Researcher: The target is bacterial ribosome-binding factor A.

Target sequence: MSNLLRQNSDGPRRPLRLGAELEREMPGMIREIVDVPTDMIVSVTGVSVTDDLSLAEVFFSVIGQSMTGVALERLLNKNRGKFRTAIAKRFVMRHHPDVKFRYDETPAKAARIEELLKQVRSGDL

Starting binder: QIIRELRRSRRYARYRYLRRYFFRAFNRLESALERAIRAGDRRAVREVSRRYYAASREYRRFARQ

Predicted starting complex, target first:
Amino acid sequence: MSNLLRQNSDGPRRPLRLGAELEREMPGMIREIVDVPTDMIVSVTGVSVTDDLSLAEVFFSVIGQSMTGVALERLLNKNRGKFRTAIAKRFVMRHHPDVKFRYDETPAKAARIEELLKQVRSGDL
Amino acid sequence: QIIRELRRSRRYARYRYLRRYFFRAFNRLESALERAIRAGDRRAVREVSRRYYAASREYRRFARQ
């Protein structure tokens, strides 16, 4: 059993520890559970777990052309039951959180700004 | 369901708020940069660049939570 999940008496830090563990494991779980097109790179940008451990919000971003982030968000949320089951198999917990996926556009916006600035510096714009 | 929503933490609400805040900030910066480039306004490009890097530093600090 994981030491991080057995510290149930340490209350305030448990949602943070679960969030960190989910952040590490979620990219693999996504590829196992849904058919993500091979040209798509899906990154988990953060996981936030409520203090009562009832909800885990998984923020993700994508790079690729086959599917929009909005479409992938819908697909992931359609499969929430499978993700909850997979979490139950990977973590020793008495009760498992509901999972909700949120498309995070911020990295894509930052990458676009960086690209524009690079082009200005090189004289391409 | 109602009980679960009432137990959601202020930390969780603040986290969602900050994520939306940064998305809106970068979206505004992208638009401002595109306008400055289209206008050939190099002073505006430099100003947006400074604002972007300041916001980017704050975002990276937030994302480490």

Every structure and binding outcome here comes from prediction, with nothing measured.

The first mutant has leucine in place of Phe23, which lies in the binder's second helix against target Glu105 and Lys109. Does this damage predicted binding?

Modeller: It doesn't; predicted binding improves, and this becomes the reference. Leu23 keeps only the contact with target Glu105. A smaller hydrophobic side chain may fit more easily here, though the contacts don't explain the gain.

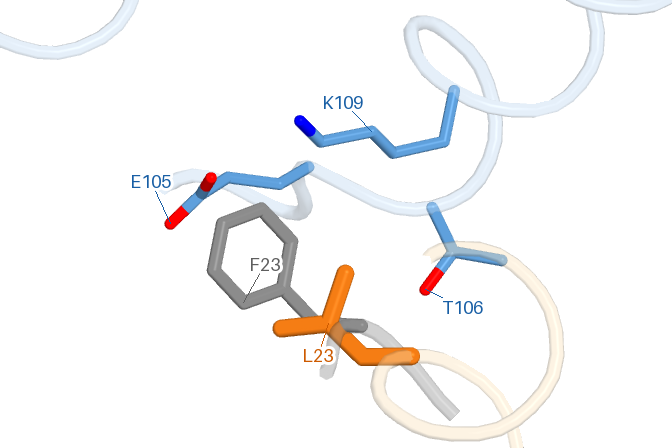
Leucine in place of Phe23 near target Glu105, Thr106 and Lys109, with the old side chain gray, the new one orange and target residues blue. These views use one predicted model apiece and draw its polar contacts as dashes; a bond that most other predictions lack is treated as absent in the text.

Researcher: Next come glutamate for Arg11, aspartate for Arg16, serine for Glu34 and proline for Val45. Arg11 and Glu34 form salt bridges with target Asp51 and Arg112, Arg16 sits near target Arg102, and Val45 grazes the target. Would one anticipate weaker binding?

Modeller: Yes, weaker binding is anticipated. Asp16 pairs with target Arg102, but both original bridges go and Glu11 loses steady contact. Those losses may outweigh the new pair, as may a proline straining the third helix.

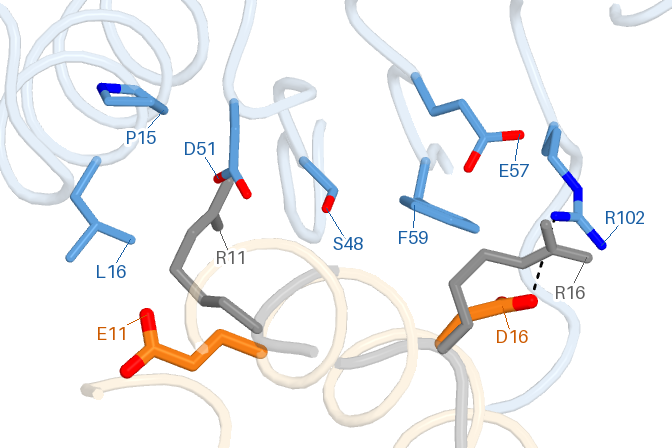
Glutamate for Arg11 and aspartate for Arg16, near target Asp51, Glu57 and Arg102.

Researcher: Should valine in place of Arg19 be avoided? This second-helix arginine hydrogen-bonds to the backbone of target Thr45, rests on Phe59 and pairs with Asp104.

Modeller: Yes, predicted binding drops. Val19 touches only target Asp104. It is probably too short to span the site, and its side chain cannot form hydrogen bonds.

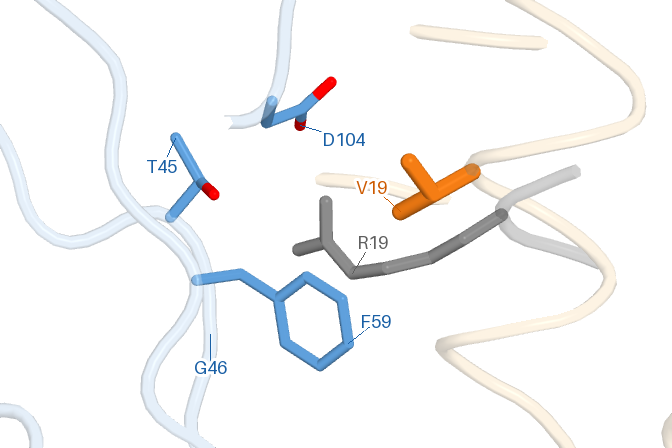
Valine in place of Arg19, near target Thr45, Phe59 and Asp104.

Researcher: Assess whether phenylalanine for both Ile2 and Leu33, leucine for Tyr15 and valine for Tyr52 damage predicted binding. Ile2 has no steady contact. Tyr15 touches target Ser48 and Phe59, while Leu33 and Tyr52 flank target Ile113.

Modeller: They do; predicted binding suffers badly, with no reliable bound arrangement. Crowding at 33 or a cavity at 52 could be responsible, but the swaps can't be separated.

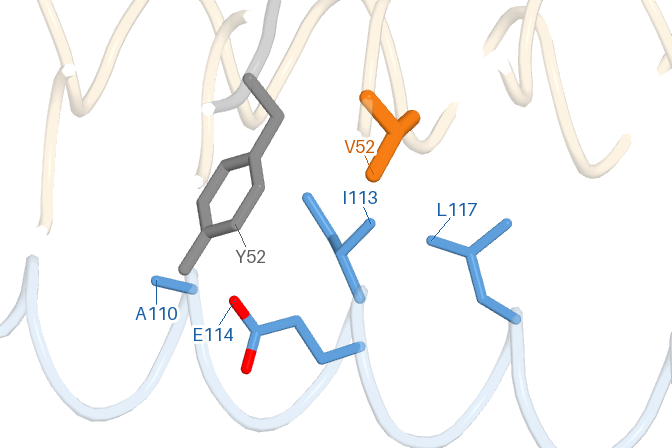
Valine in place of Tyr52, with target Ala110, Ile113, Glu114 and Leu117.

Researcher: Now take glutamine for both Arg11 and Leu29, leucine for Arg16 and phenylalanine for Leu33. The arginines lie by target Asp51 and Arg102, Leu29 brushes target Ile113, and Leu33 meets Ile113, Leu116 and Leu117. Would one expect weaker binding?

Modeller: Yes, far weaker binding is expected, and the binder can't be placed with confidence. Phe33 recurs, hinting that a ring is too bulky there, though removing the arginines or making position 29 polar could matter too.

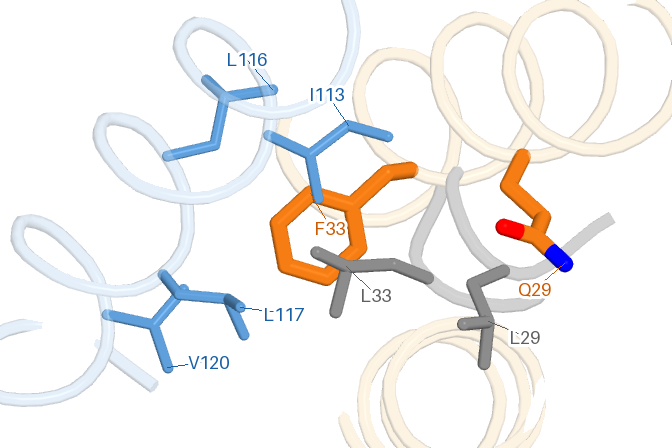
Phenylalanine for Leu33 and glutamine for Leu29, with target Ile113, Leu116 and Leu117.

Researcher: Should aspartate for Glu30 with phenylalanine for Ser49 be avoided? Glu30 pairs with target Lys109, and Ser49, in the third helix, touches target Leu117.

Modeller: Yes, predicted binding drops sharply, leaving no trustworthy complex. A large ring replacing a small serine may push the helices apart, and the shorter acid may contribute.

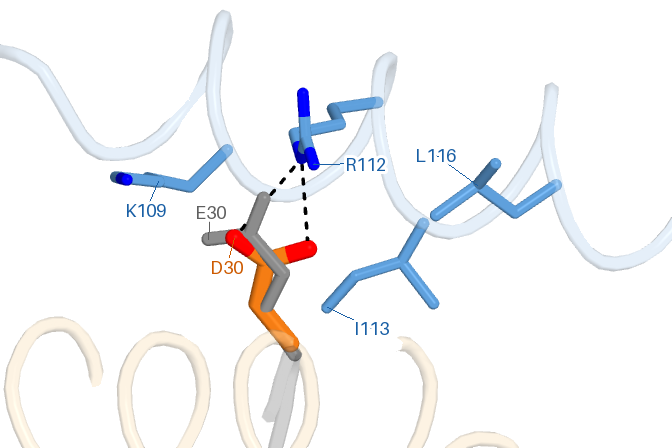
Aspartate in place of Glu30, with target Lys109, Arg112 and Ile113.

Researcher: Consider leucine for Arg19, aspartate for Asn27, arginine for Glu34 and phenylalanine for Tyr52. The old residues make polar contacts with target Thr45, Lys109, Arg112 and Glu114, respectively. Is predicted binding damaged?

Modeller: It is; predicted binding suffers. Asp27 gains a salt bridge with target Lys109, and Phe52 trades its hydrogen bond for contact with target Leu117. However, Leu19 loses its polar links and Arg34 faces the like charge of target Arg112, both plausible costs.

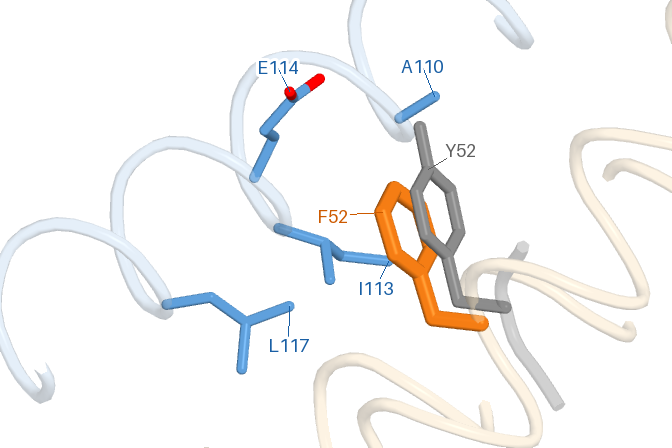
Phenylalanine in place of Tyr52, with target Ala110, Ile113, Glu114 and Leu117.

Researcher: Would one anticipate weaker binding with alanine for Glu5 and isoleucine for Leu6? Both sit in the first helix, without steady target contact.

Modeller: No, comparable binding is anticipated. The new residues also stay off the target, which probably explains it. The Leu23 design remains the reference.

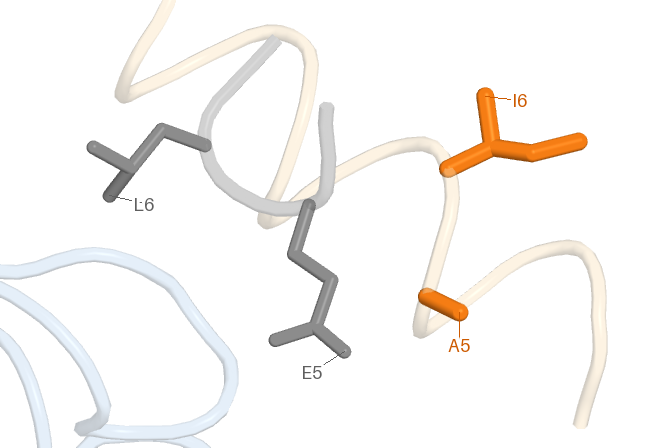
Alanine for Glu5 and isoleucine for Leu6, with the old binder laid onto the new pose and no target residue close enough to draw.

Researcher: Should methionine for Tyr12 with leucine for Arg19 be avoided? Tyr12 lies on target Ser48 and Thr50 and hydrogen-bonds to Glu57, while Arg19 links target Thr45 and Asp104.

Modeller: Yes, predicted binding drops. Met12 gives up the hydrogen bond but extends to target Val49 and Leu55. Leu19 keeps only target Phe59, so its lost polar contacts are the likelier cause.

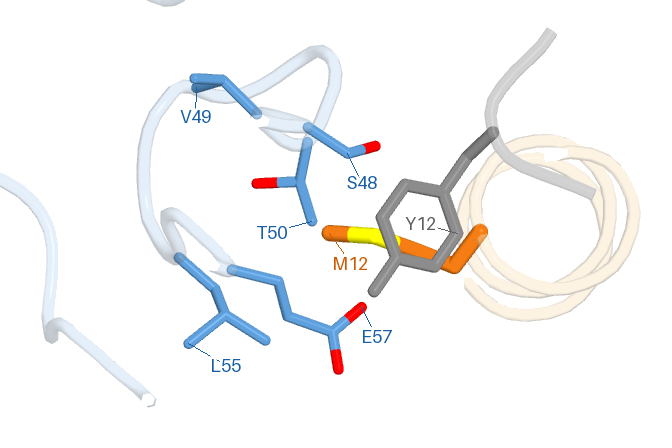
Methionine in place of Tyr12, with target Ser48, Val49, Thr50, Leu55 and Glu57.

Researcher: Assess histidine for Arg11, arginine for Tyr12, phenylalanine for Tyr15 and tryptophan for Ile37. The first three lie along the target's sheet and Asp51 loop, and Ile37 touches target Leu116, Val120 and Leu125. Do they harm predicted binding?

Modeller: They do; predicted binding suffers. Arg12 pairs with target Glu57 and Phe15 retains its packing, but His11 disengages and Trp37 loses target Leu116. Losing the Arg11 anchor may be part of the cost.

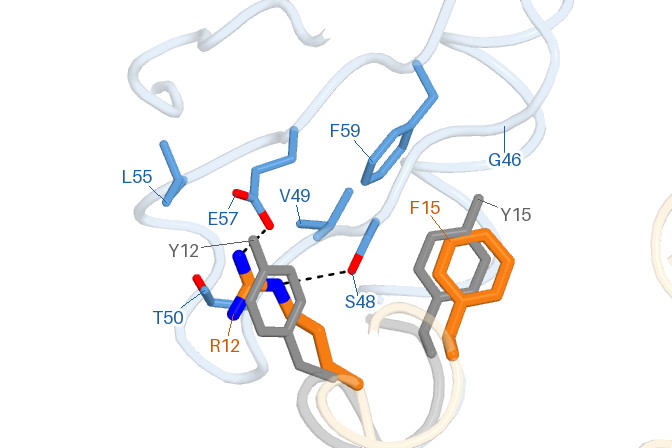
Arginine for Tyr12 and phenylalanine for Tyr15, with target Ser48, Glu57 and Phe59.

Researcher: Would one expect weaker binding with aspartate for Glu30 and alanine for Leu33? Glu30 pairs with target Lys109, and Leu33 covers target Ile113, Leu116 and Leu117.

Modeller: Yes, weaker binding is expected. Asp30 pairs with target Arg112 instead, while Ala33 only grazes target Leu116. Alanine probably leaves that hydrophobic patch underfilled.

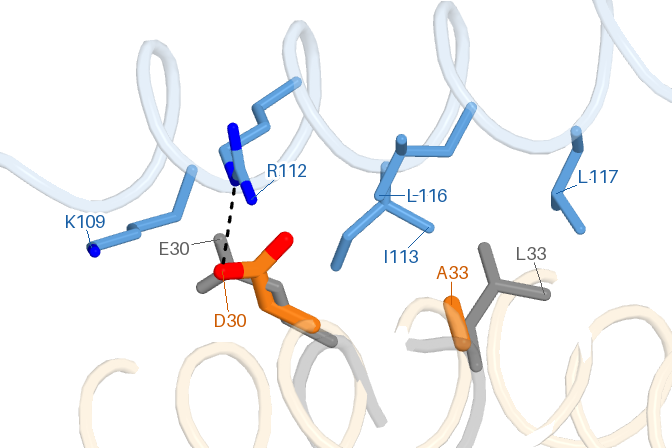
Aspartate for Glu30 and alanine for Leu33, with target Lys109, Arg112, Ile113 and Leu116.

Researcher: Should leucine for Tyr15 with lysine for Tyr53 be avoided? Tyr15 rests on target Ser48 and Phe59, and Tyr53 contacts target Glu114 and Leu117.

Modeller: Not necessarily; the prediction is neutral, and the reference stands. Leu15 just brushes target Ser48 and Lys53 has no steady contact, suggesting that neither ring is essential.

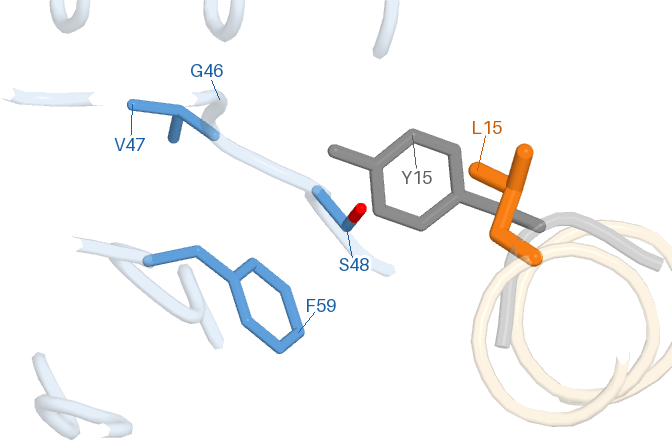
Leucine in place of Tyr15, near target Ser48 and Phe59.

Researcher: Take phenylalanine for Ile3, proline for Arg10, methionine for Tyr12 and alanine for Ser49. Ile3 and Arg10 lack steady contacts, Tyr12 lies on the target's sheet, and Ser49 touches target Leu117. Is predicted binding damaged?

Modeller: It isn't; predicted binding improves, and all four swaps enter the reference. Met12 again spreads to target Val49 and Leu55, Ala49 keeps target Leu117, and Arg16 regains a salt bridge with target Glu57. Phe3 and Pro10 stay off the target. Broader hydrophobic packing may help, but no single swap can take the credit.

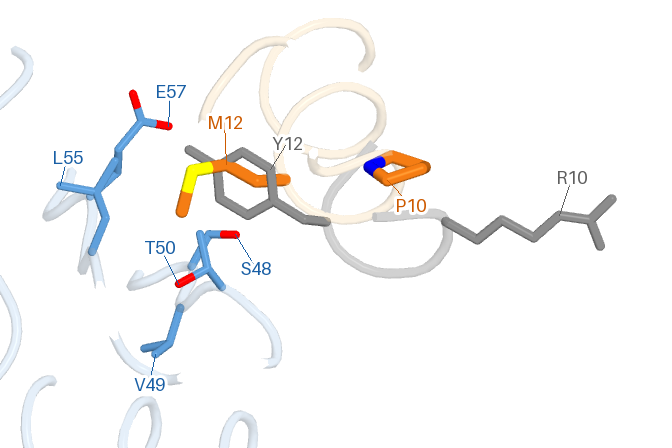
Methionine for Tyr12 and proline for Arg10, with target Ser48, Val49, Thr50, Leu55 and Glu57.

Researcher: Would one anticipate weaker binding with glutamine for both Phe3 and Arg19? Phe3 has no steady contact, while Arg19 still engages target Thr45, Phe59 and Asp104.

Modeller: Yes, weaker binding is anticipated. Gln3 stays off the target. Gln19 touches target Phe59 and hydrogen-bonds to Asp104, but loses Thr45 and the salt bridge, so polarity alone seems insufficient.

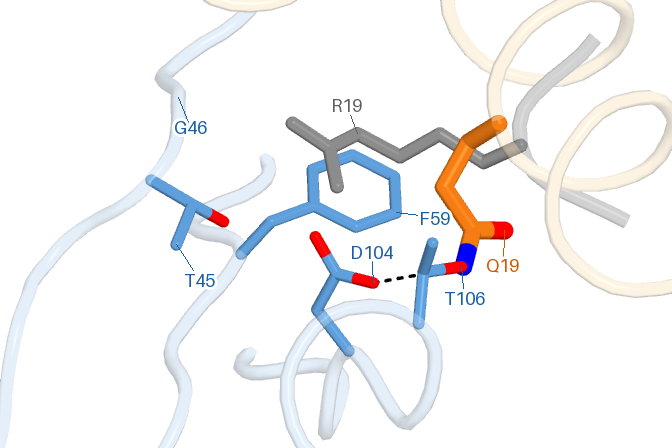
Glutamine in place of Arg19, near target Thr45, Phe59 and Asp104.

Researcher: Should aspartate for Arg19, asparagine for Glu30, alanine for Leu33 and valine for Ile37 be avoided? The first two pair with target Asp104 and Lys109, and the others cover the patch around target Leu116.

Modeller: Yes, predicted binding drops steeply, and no dependable binding mode emerges. An acid near target Asp104, a lost charge and thinner hydrophobic packing could all contribute.

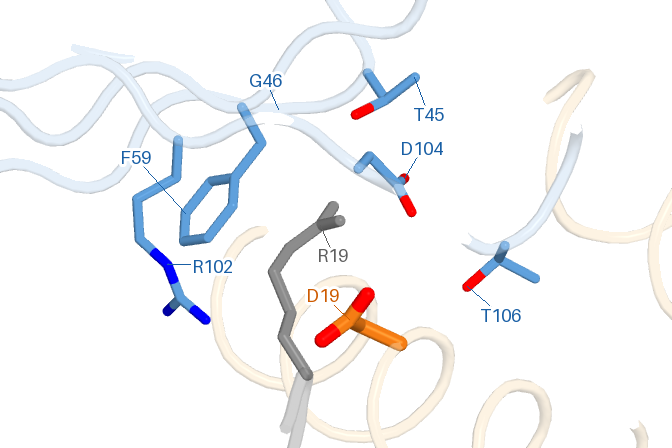
Aspartate in place of Arg19, with target Thr45, Phe59 and Asp104.

Researcher: Assess whether tyrosine for Arg19 with phenylalanine for Tyr52 damages predicted binding. Arg19 spans target Thr45 to Asp104, and Tyr52 lies on target Ala110 and Ile113 and hydrogen-bonds to Glu114.

Modeller: It doesn't; predicted binding improves, making this the reference. Tyr19 hydrogen-bonds to target Thr45 and the backbones of Thr45 and Gly46, while resting against Phe59 and Asp104. Phe52 adds target Leu117. Either swap may help, but the results at 19 suggest that reaching Thr45 with a hydrogen bond matters more than positive charge.

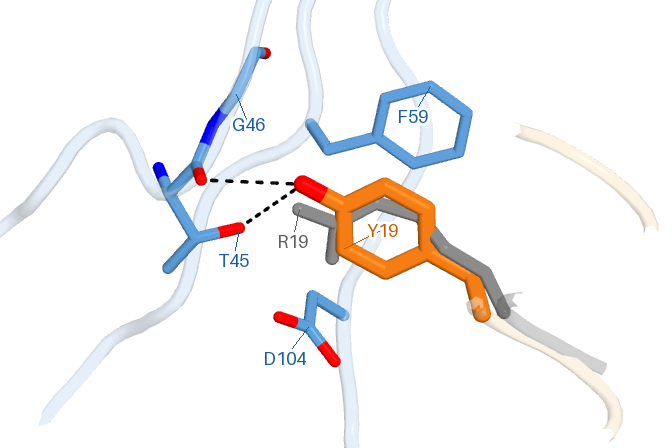
Tyrosine in place of Arg19, with target Thr45, Gly46, Phe59 and Asp104.

Researcher: Would one expect weaker binding with arginine in place of Tyr53, which touches target Leu117?

Modeller: No, comparable binding is expected, and the reference is unchanged. Like lysine earlier, Arg53 makes no steady contact, so this position appears peripheral.

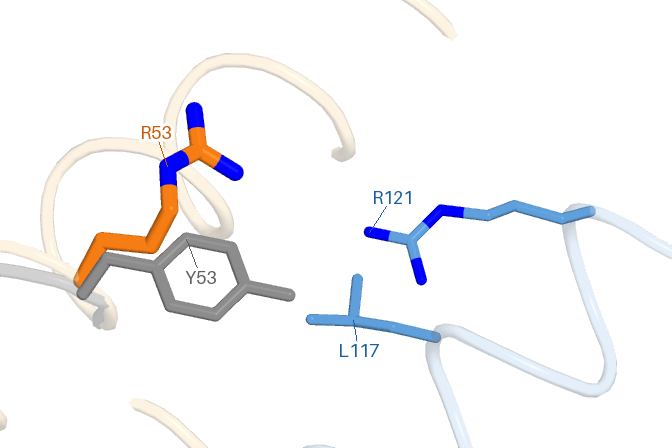
Arginine in place of Tyr53, near target Leu117 and Arg121.

Researcher: Should leucine in place of Ala63 be avoided? It sits at the end of the third helix, against target Thr45.

Modeller: Not necessarily; it is predicted to be neutral and isn't carried forward. Leu63 still touches only target Thr45, so its extra bulk apparently adds little.

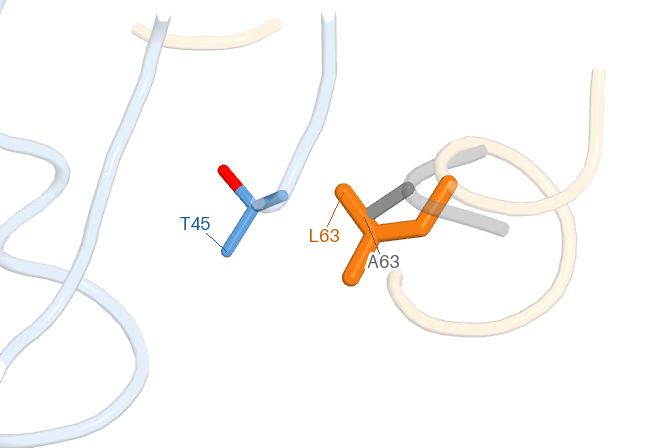
Leucine in place of Ala63, beside target Thr45.

Researcher: Do leucine for Arg16 and tryptophan for Phe52 damage predicted binding? Arg16 pairs with target Glu57, and Phe52 sits among target Ala110, Ile113, Glu114 and Leu117.

Modeller: They do; predicted binding suffers greatly. Trp52 keeps those neighbours and adds a hydrogen bond to target Glu114, while Leu16 trades its salt bridge for contact with target Phe59. The lost bridge or the larger ring may be responsible, though the contacts hardly explain so large a drop.

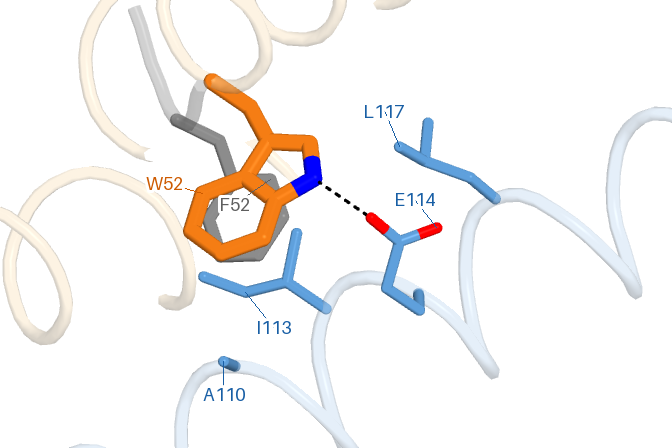
Tryptophan in place of Phe52, with target Ala110, Ile113, Glu114 and Leu117.

Researcher: Which design comes out best overall?

Modeller: The reference carrying Phe3, Pro10, Met12, Tyr19, Leu23, Ala49 and Phe52. It is predicted to bind far better than the starting design, with a confidently modelled interface.

Final binder: QIFRELRRSPRMARYRYLYRYFLRAFNRLESALERAIRAGDRRAVREVARRFYAASREYRRFARQ

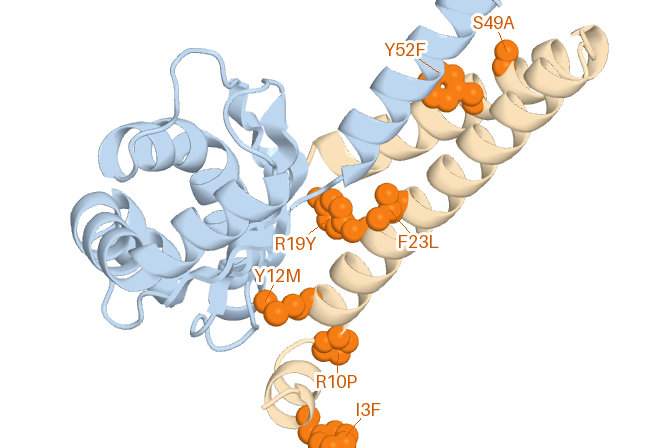
The whole final complex, with the target pale blue, the binder pale orange and side chains that differ from the start as orange spheres.

Researcher: What does this target want from a binder?

Modeller: Along the target's sheet and adjoining loop, the predictions favor arginines at binder positions 11 and 16, facing target Asp51 and Glu57, and a flexible hydrophobic residue at 12. Position 19 appears to need a long side chain that hydrogen-bonds to target Thr45, such as tyrosine or arginine.

Against the target's last helix, they favor leucine over phenylalanine at 23, glutamate at 30 for target Lys109 and Arg112, medium aliphatic residues at 33 and 37, a small residue at 49 and a single aromatic ring at 52. Binder positions 5, 6, 15, 53 and 63 look tolerant.

The predictions argue against shorter side chains at 19, removing the arginines at 11 or 16, alanine at 33 and extra bulk at 33, 49 or 52. Most of these warnings come from combined swaps, so the blame on any one position remains an inference.